Side-chain changes in a minibinder for an Aquimarina LytTR family regulator

The target is a LytTR family transcriptional regulator from Aquimarina, possibly a single domain of it.

Target sequence: MVKTGNQLKTITIEDIAYFYSEDKMTFIKLKNAERLPIEYSLKNVEHLINPKEFYRVNRKYIIHTSSISKMYYSSKSKIILHLTPATKEVQVTVAIEKIGTFKKWLGGDI

Starting binder: NPPPPLLLFVPVPYGKGGEIPEDIRREVFALQPEYAALYNAKNRDERTLELMREILRRYEELEERVRQ

Here is the predicted structure of the unmutated complex.
Amino acid sequence: MVKTGNQLKTITIEDIAYFYSEDKMTFIKLKNAERLPIEYSLKNVEHLINPKEFYRVNRKYIIHTSSISKMYYSSKSKIILHLTPATKEVQVTVAIEKIGTFKKWLGGDI
Amino acid sequence: NPPPPLLLFVPVPYGKGGEIPEDIRREVFALQPEYAALYNAKNRDERTLELMREILRRYEELEERVRQ
């Protein structure tokens, strides 16, 4: 009885640091560093969230602005992000085709 | 009376009691986009908030059924 609530959870969007794809599954990364598998695809997630607060930087990551702990250009002009809480991958690369809109999103223009 | 926050309704694929019933899972999947659309509406007037609350009441009923 006590554990039936573990099968259907309610997550407040403000507790979410980012969403990511791993092993053909979609995960929520919470600000407390825990992760939760979900049955929504990243494409589904894009339709559910506020695009002013969350942005899909590549095929694997949808991030919140507050989750960017470090950002810099690589030697090839790619934008490299470090996220908090930490990702399994140390570096998250903004997809080349998204760099322009990513900058606008960071500036609050979209 | 604060407006309902944006909530994500998450069927957890594997838990202690096993998977939730498929009909409940489908209904949760149907409720989620409706709730999100109302939350993200340009103007959340009182009618919109009441529709959100109605969806939350339905979700609570589904949650109760999962709890047994």

Nothing here has been measured: all structures and effects on binding are a model's predictions.

1. The first design changes binder leucine 7 to alanine, and the modelled interaction gets weaker. Leu7 lies in the binder's strand, where its side chain rests against target Thr10 and Thr12. With alanine, the model cannot place the binder reliably. A lone methyl group is probably too short to cover the nonpolar parts of those threonines, so leucine stays.

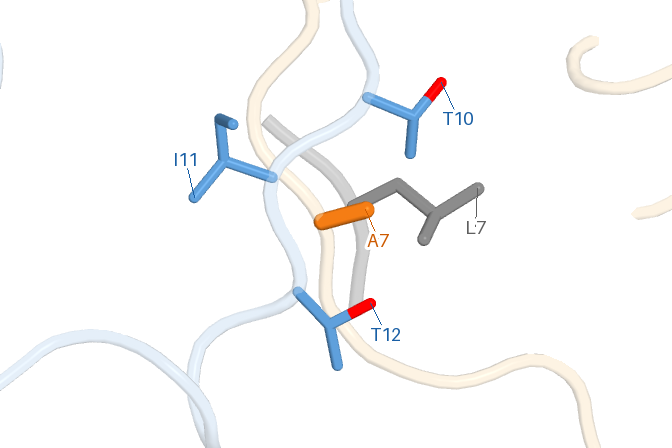
Leucine 7 to alanine near target Thr10, Ile11 and Thr12, with the old side chain gray, the new one orange and the target's residues blue. Each close-up shows one of several predicted models, with close polar atoms joined by dashes; the text follows the consensus of the predictions, so the two can differ.

2. Changing phenylalanine 29 to lysine, in the binder's first helix, leaves predicted binding about the same. The ring lies against target Glu39 and Tyr40, whereas lysine only grazes them, and binder Gln32 loses its hydrogen bond to Tyr40. Neither the ring's contacts nor that bond appears essential. The starting binder remains the best design so far.

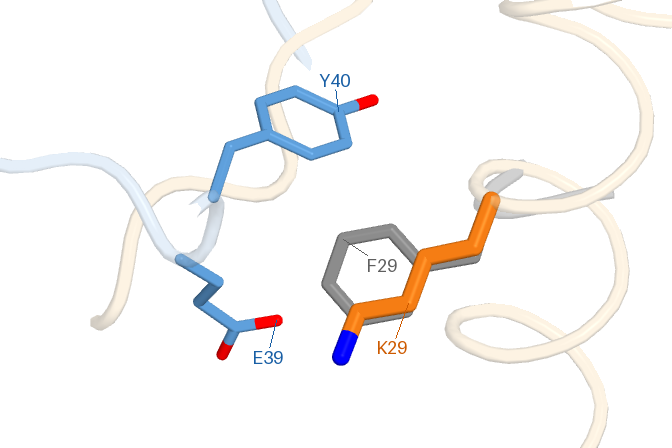
Phenylalanine 29 to lysine beside target Glu39 and Tyr40.

3. Valine 10 to alanine is strongly disfavored by the calculation. This binder strand residue pairs its backbone with target Lys9 and sets its side chain among Lys9, Ile11, Leu36 and Ile38. The alanine design has no dependable bound arrangement. Removing valine's methyl groups plausibly leaves a gap in this largely hydrophobic patch, and alanine is also less inclined to form a strand.

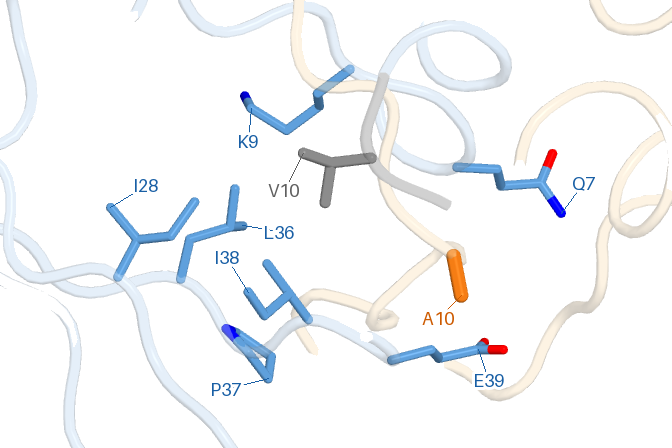
Valine 10 to alanine, laid onto the earlier pose, near target Lys9, Ile28, Leu36 and Ile38.

4. With tyrosine 59 changed to leucine, the binder is less likely to bind, by the model. From the second helix, Tyr59 touches target Leu8 and forms hydrogen bonds with Thr10 and the backbone of Lys9. The leucine design's position on the target is uncertain. Leucine is hydrophobic but has neither the ring's reach nor its hydroxyl, and either loss could matter.

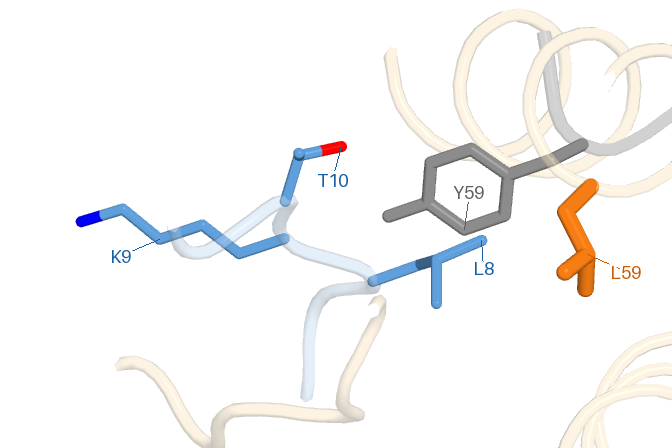
Tyrosine 59 to leucine beside target Leu8, Lys9 and Thr10.

5. The modelled interaction weakens when proline 11, in the binder's strand, becomes leucine. Proline contacts target Leu8, but no trustworthy complex emerges for its replacement. Since leucine could also offer a nonpolar contact, the difference may lie in proline's compact ring and the restraint it puts on the backbone. Proline is retained.

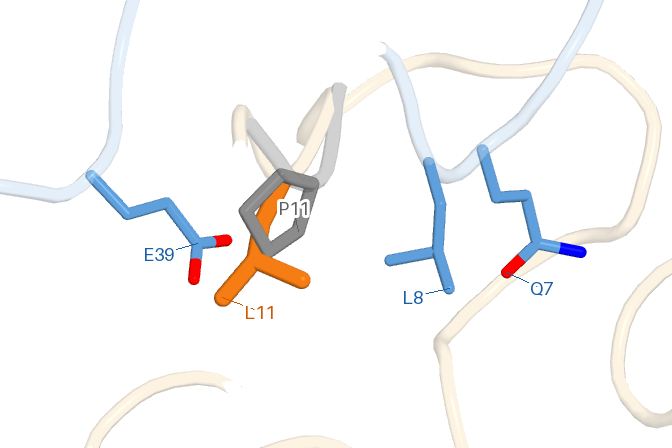
Proline 11 to leucine near target Gln7, Leu8 and Glu39.

6. Binder leucine 8 to aspartate makes a design far less likely to bind, by the model. This strand residue makes backbone hydrogen bonding with target Ile11 while its side chain reaches Phe19. With aspartate, the model settles on no clear binding mode. A carboxylate in these hydrophobic surroundings would have to shed water with little to compensate, a likely source of the penalty.

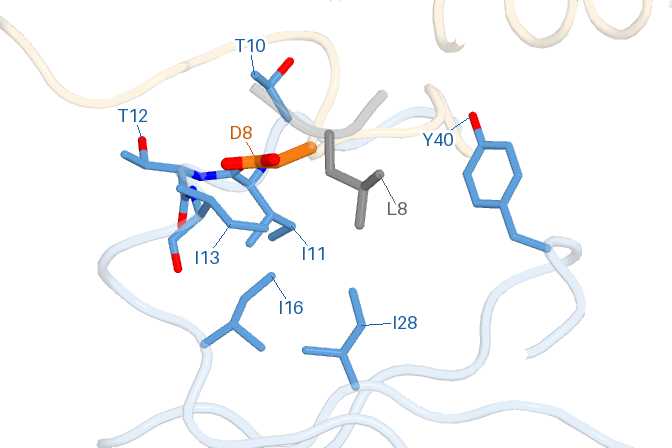
Leucine 8 to aspartate, laid onto the earlier pose, near target Ile11, Ile13, Ile16 and Ile28.

7. The calculation heavily disfavors phenylalanine 9 to lysine, also in the binder's strand. Phe9 forms a hydrogen bond to target Tyr40 through its backbone, and the lysine design cannot be positioned with any certainty. Lysine has the same backbone atoms, so that bond alone does not explain the result. The ring may help hold the strand in shape against the rest of the binder.

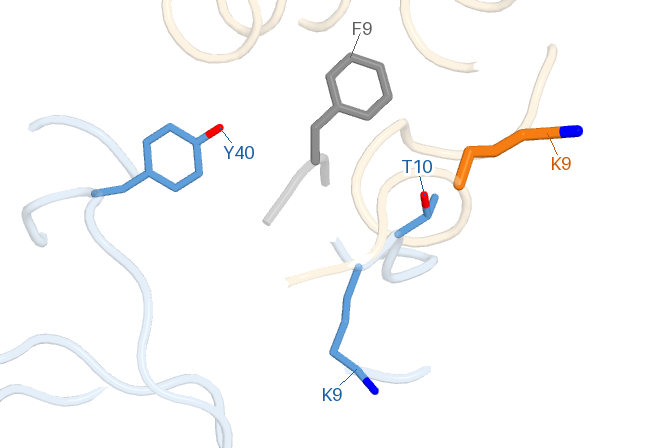
Phenylalanine 9 to lysine, laid onto the earlier pose, near target Lys9, Thr10 and Tyr40.

8. The next design changes phenylalanine 9 to asparagine, and the modelled interaction is much weaker. Again the arrangement that brings the binder's backbone to target Tyr40 gives way to an uncertain one. Asparagine is neutral, so charge cannot be the common cause. Both replacements remove a large hydrophobic ring, which suggests that this is what the position needs.

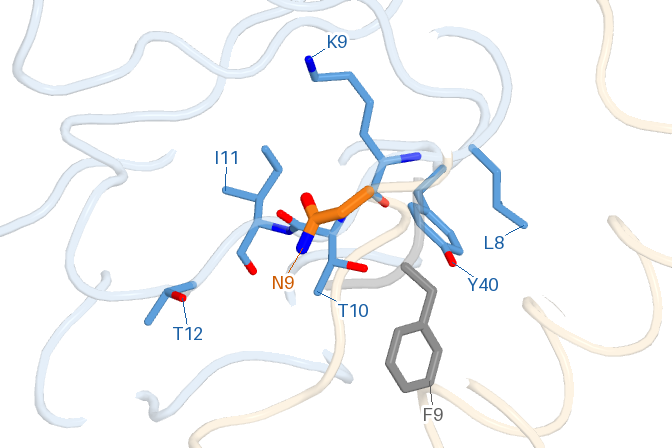
Phenylalanine 9 to asparagine, laid onto the earlier pose, near target Thr10, Ile11 and Tyr40.

9. Glutamine 32 to tyrosine, in the first helix, sharply lowers the predicted likelihood of binding. Gln32 touches target Tyr40 and Leu48 and forms a hydrogen bond to Tyr40; with tyrosine, no reliable placement is found. Design 2 loses that bond at no evident cost, so crowding by the rigid ring is the more plausible explanation. The starting binder is still the best design so far.

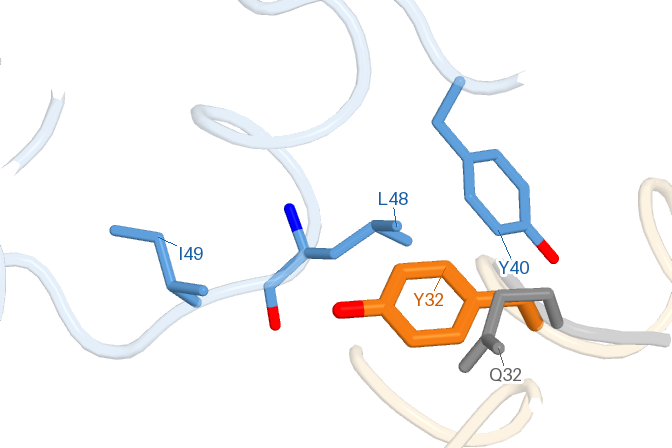
Glutamine 32 to tyrosine, laid onto the earlier pose, near target Tyr40, Leu48 and Ile49.

10. Proline 13 to lysine, in the loop just after the binder's strand, is strongly favored by the calculation. Proline merely rests against target Pro37, whereas lysine forms a backbone-to-backbone hydrogen bond with it and contacts Glu39. Binder Pro11 leaves target Leu8, gains a backbone hydrogen bond with Glu39, and touches Glu39 and Tyr40. Binder Gly18 gives up its bond to target Gln7, and binder Phe29 its contact with Glu39.

Unlike proline, lysine has a backbone NH to donate, which probably lets the binder pair along this additional stretch of the target. Its positive charge may also suit Glu39, although no salt bridge is evident. This becomes the best design so far, and later designs carry Lys13.

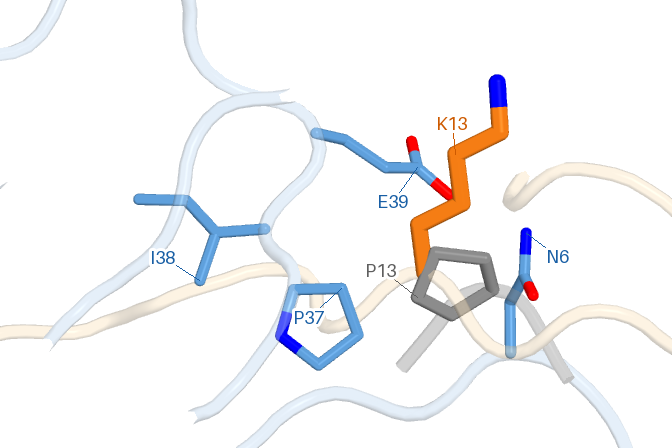
Proline 13 to lysine beside target Asn6, Pro37, Ile38 and Glu39.

11. Changing binder leucine 8 to isoleucine weakens the modelled interaction relative to the best design so far. Backbone pairing with target Ile11 survives, but the contacts that leucine now makes with Ile13 and Phe19 disappear. Isoleucine has the same size and branches closer to the backbone, so shape seems to matter here as well as hydrophobicity.

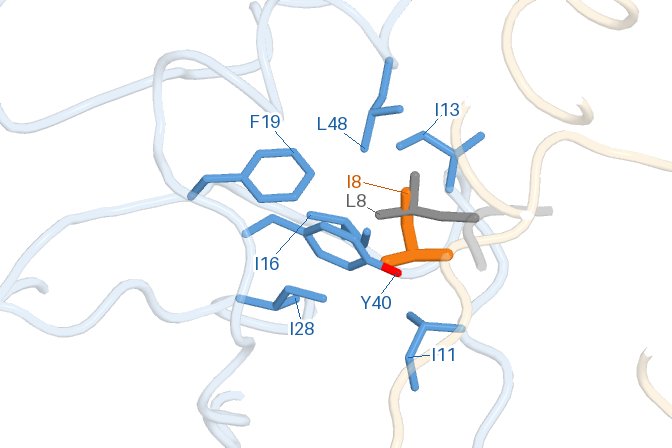
Leucine 8 to isoleucine among target Ile11, Ile13, Ile16 and Phe19.

12. Binder leucine 8 to valine is disfavored by the calculation too. Valine keeps the backbone pairing with target Ile11 and the contact with Ile13, and it touches Ile16, but it does not reach Phe19. All the replacements tried here appear to fit the hydrophobic site less well, with the nonpolar ones costing less than aspartate. Leucine stays.

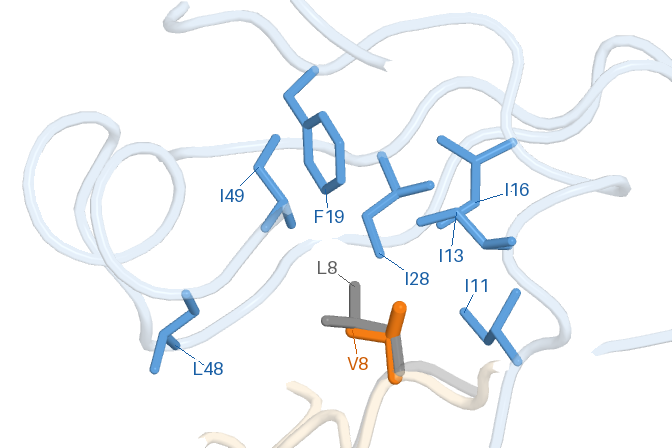
Leucine 8 to valine among target Ile11, Ile13, Ile16 and Phe19.

13. With leucine 6 changed to asparagine, the binder is more likely to bind, by the model. In the loop before the strand, either residue pairs its backbone with target Ile13 and lies against it, so the contacts do not explain the gain. A small polar side chain may simply suit this edge, near target Glu14 and Glu53. The best design so far now carries Asn6 and Lys13.

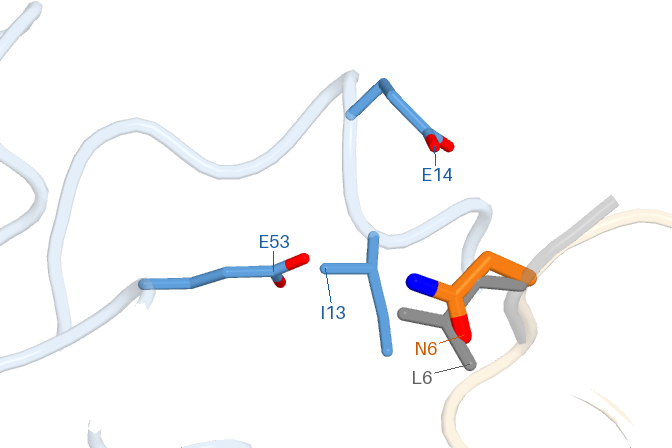
Leucine 6 to asparagine near target Ile13, Glu14 and Glu53.

14. Glutamate 19 to leucine, in the binder's loop after the strand, greatly weakens the modelled interaction. Glu19 only brushes target Asn6 and Glu39, yet without it the model loses any firm placement of the binder. Such slight contacts do not account for so large an effect. Glutamate may support the loop's conformation or favor its exposure to water, and it is kept.

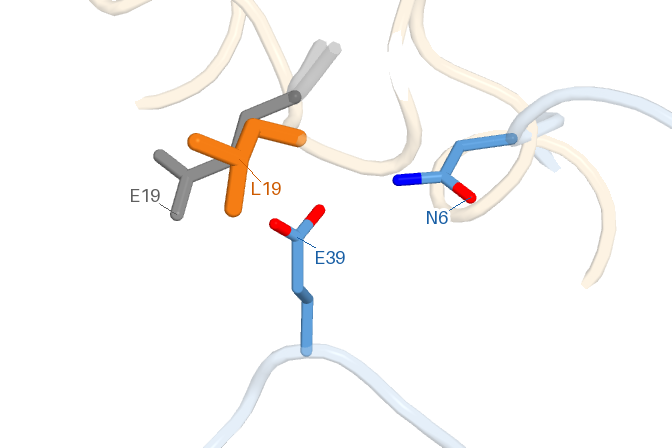
Glutamate 19 to leucine, laid onto the earlier pose, near target Asn6 and Glu39.

15. Binder asparagine 6 to glutamate gives a design that is much less likely to bind, by the model. Asn6 touches target Ile13 and pairs with its backbone, while the glutamate design has no well-defined docking position. Repulsion from nearby target Glu14 and Glu53 is a reasonable inference, since uncharged leucine and asparagine are both accommodated here.

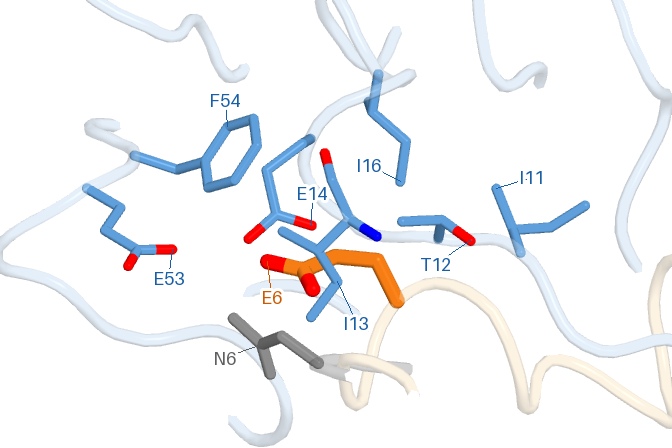
Asparagine 6 to glutamate, laid onto the earlier pose, near target Ile13, Glu14 and Glu53.

16. Phenylalanine 29 to methionine is neither favored nor disfavored by the calculation. From the first helix, methionine touches target Tyr40, Asn44 and Leu48, just as the ring now does. Elsewhere, binder Val10 trades target Lys9 for Ile28, binder Val12 leaves target Pro37, and binder Lys13 leaves target Asn6. Together with design 2, this suggests that a long flexible chain can stand in for the ring. With no gain, Phe29 stays.

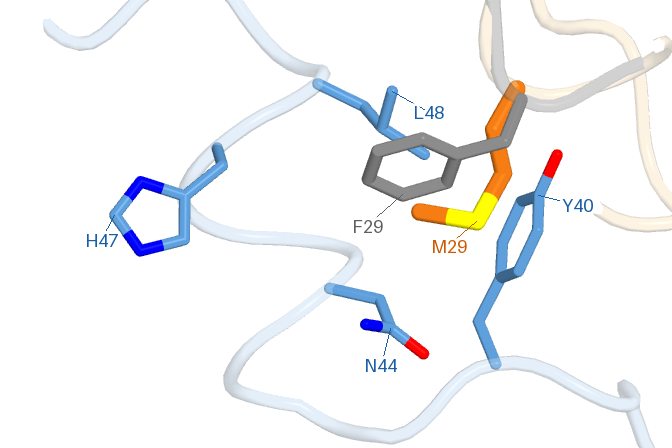
Phenylalanine 29 to methionine beside target Tyr40, Asn44, His47 and Leu48.

17. The modelled interaction gets stronger with glutamate 63 to alanine, in the binder's second helix. Both residues contact target Leu8. Elsewhere, binder Lys13 gains contact with target Pro37 and loses Met25, while binder Val12 leaves Pro37. Alanine probably helps by removing a charge beside a hydrophobic side chain, and it is well suited to a helix. Ala63 joins Asn6 and Lys13 in the best design so far.

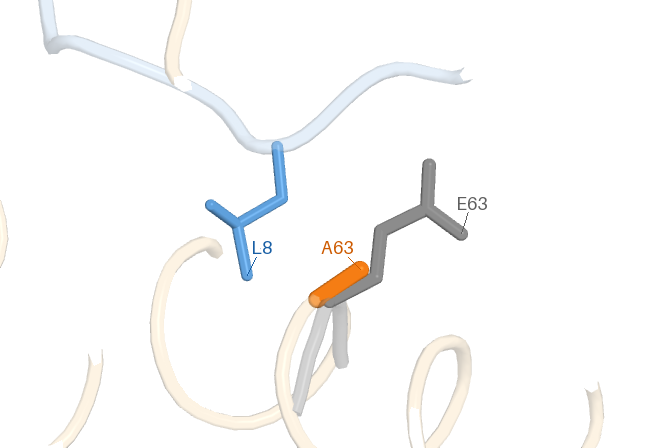
Glutamate 63 to alanine beside target Leu8.

18. Valine 12 to phenylalanine is disfavored by a wide margin in the calculation. At the end of the binder's strand, Val12 pairs its backbone with target Gln7 and lies against Lys9. The phenylalanine design yields only a doubtful complex. Its ring is probably too bulky to fit while the backbones stay close enough to pair.

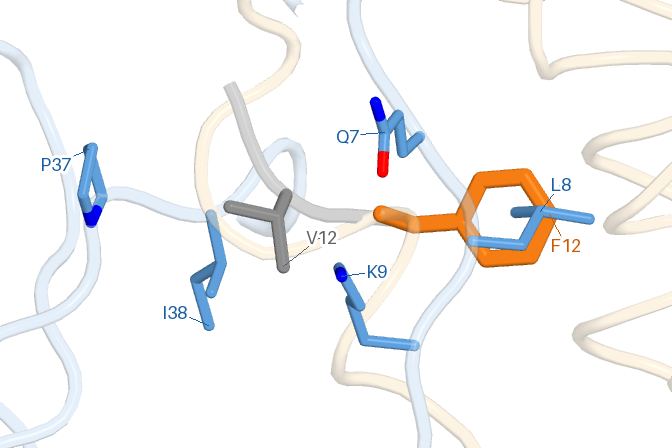
Valine 12 to phenylalanine, laid onto the earlier pose, near target Gln7, Lys9, Pro37 and Ile38.

19. Binder valine 10 to isoleucine lowers the likelihood of binding, by the model. Isoleucine preserves the backbone pairing with target Lys9 and the contacts with Lys9 and Ile11, and also reaches Ile28, Ile38 and Tyr40. However, binder Phe9 loses its backbone hydrogen bond to Tyr40. The extra carbon may nudge the strand out of place despite the added contact. With alanine apparently too small, valine seems the closest fit of those tried.

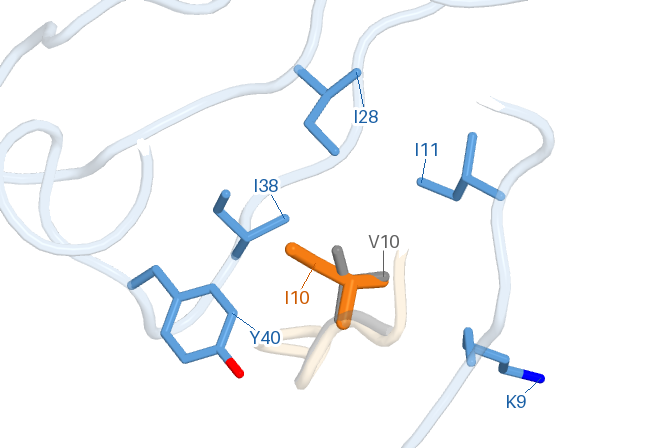
Valine 10 to isoleucine among target Lys9, Ile11, Ile28, Ile38 and Tyr40.

The best design overall is design 17, which combines proline 13 to lysine, leucine 6 to asparagine and glutamate 63 to alanine. By the model, it is far more likely to bind than the starting binder, and its interface is predicted with confidence.

Final binder: NPPPPNLLFVPVKYGKGGEIPEDIRREVFALQPEYAALYNAKNRDERTLELMREILRRYEELAERVRQ

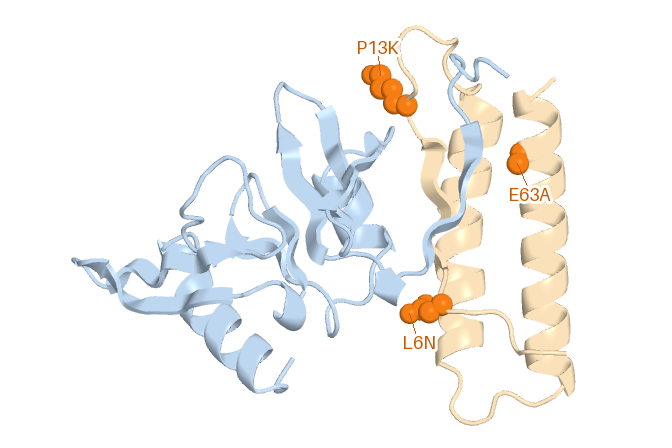
The final complex, with the target pale blue, the binder pale orange and the side chains that differ from the start shown as orange spheres.

Against this target, the predictions favor a binder strand that makes backbone hydrogen bonds on both sides. Binder residues 6, 8, 10 and 12 pair with target Ile13, Ile11, Lys9 and Gln7, while residues 11 and 13 pair with Glu39 and Pro37. Position 13 does much better with lysine than proline, probably because its backbone can donate a hydrogen bond.

Along the strand, the predictions favor closely fitted hydrophobic side chains: leucine at 7 over target Thr10 and Thr12, leucine at 8 against target Ile13 and Phe19, phenylalanine at 9, proline at 11, and valine at 10 and 12. Around the strand, they favor neutral asparagine at binder position 6 and keeping glutamate at 19. In the helices, they favor Tyr59 and Ala63 around target Leu8, and Gln32 beside target Leu48, while position 29 is comparatively tolerant.

The predictions disfavor negative charge at binder positions 6, 8 and 63, polar replacements at 9, and trimming 7 or 10 to alanine. They also disfavor isoleucine or valine at 8, leucine at 11, 19 or 59, and added bulk at 10, 12 or 32, even where, as at 10, the larger side chain touches more of the target.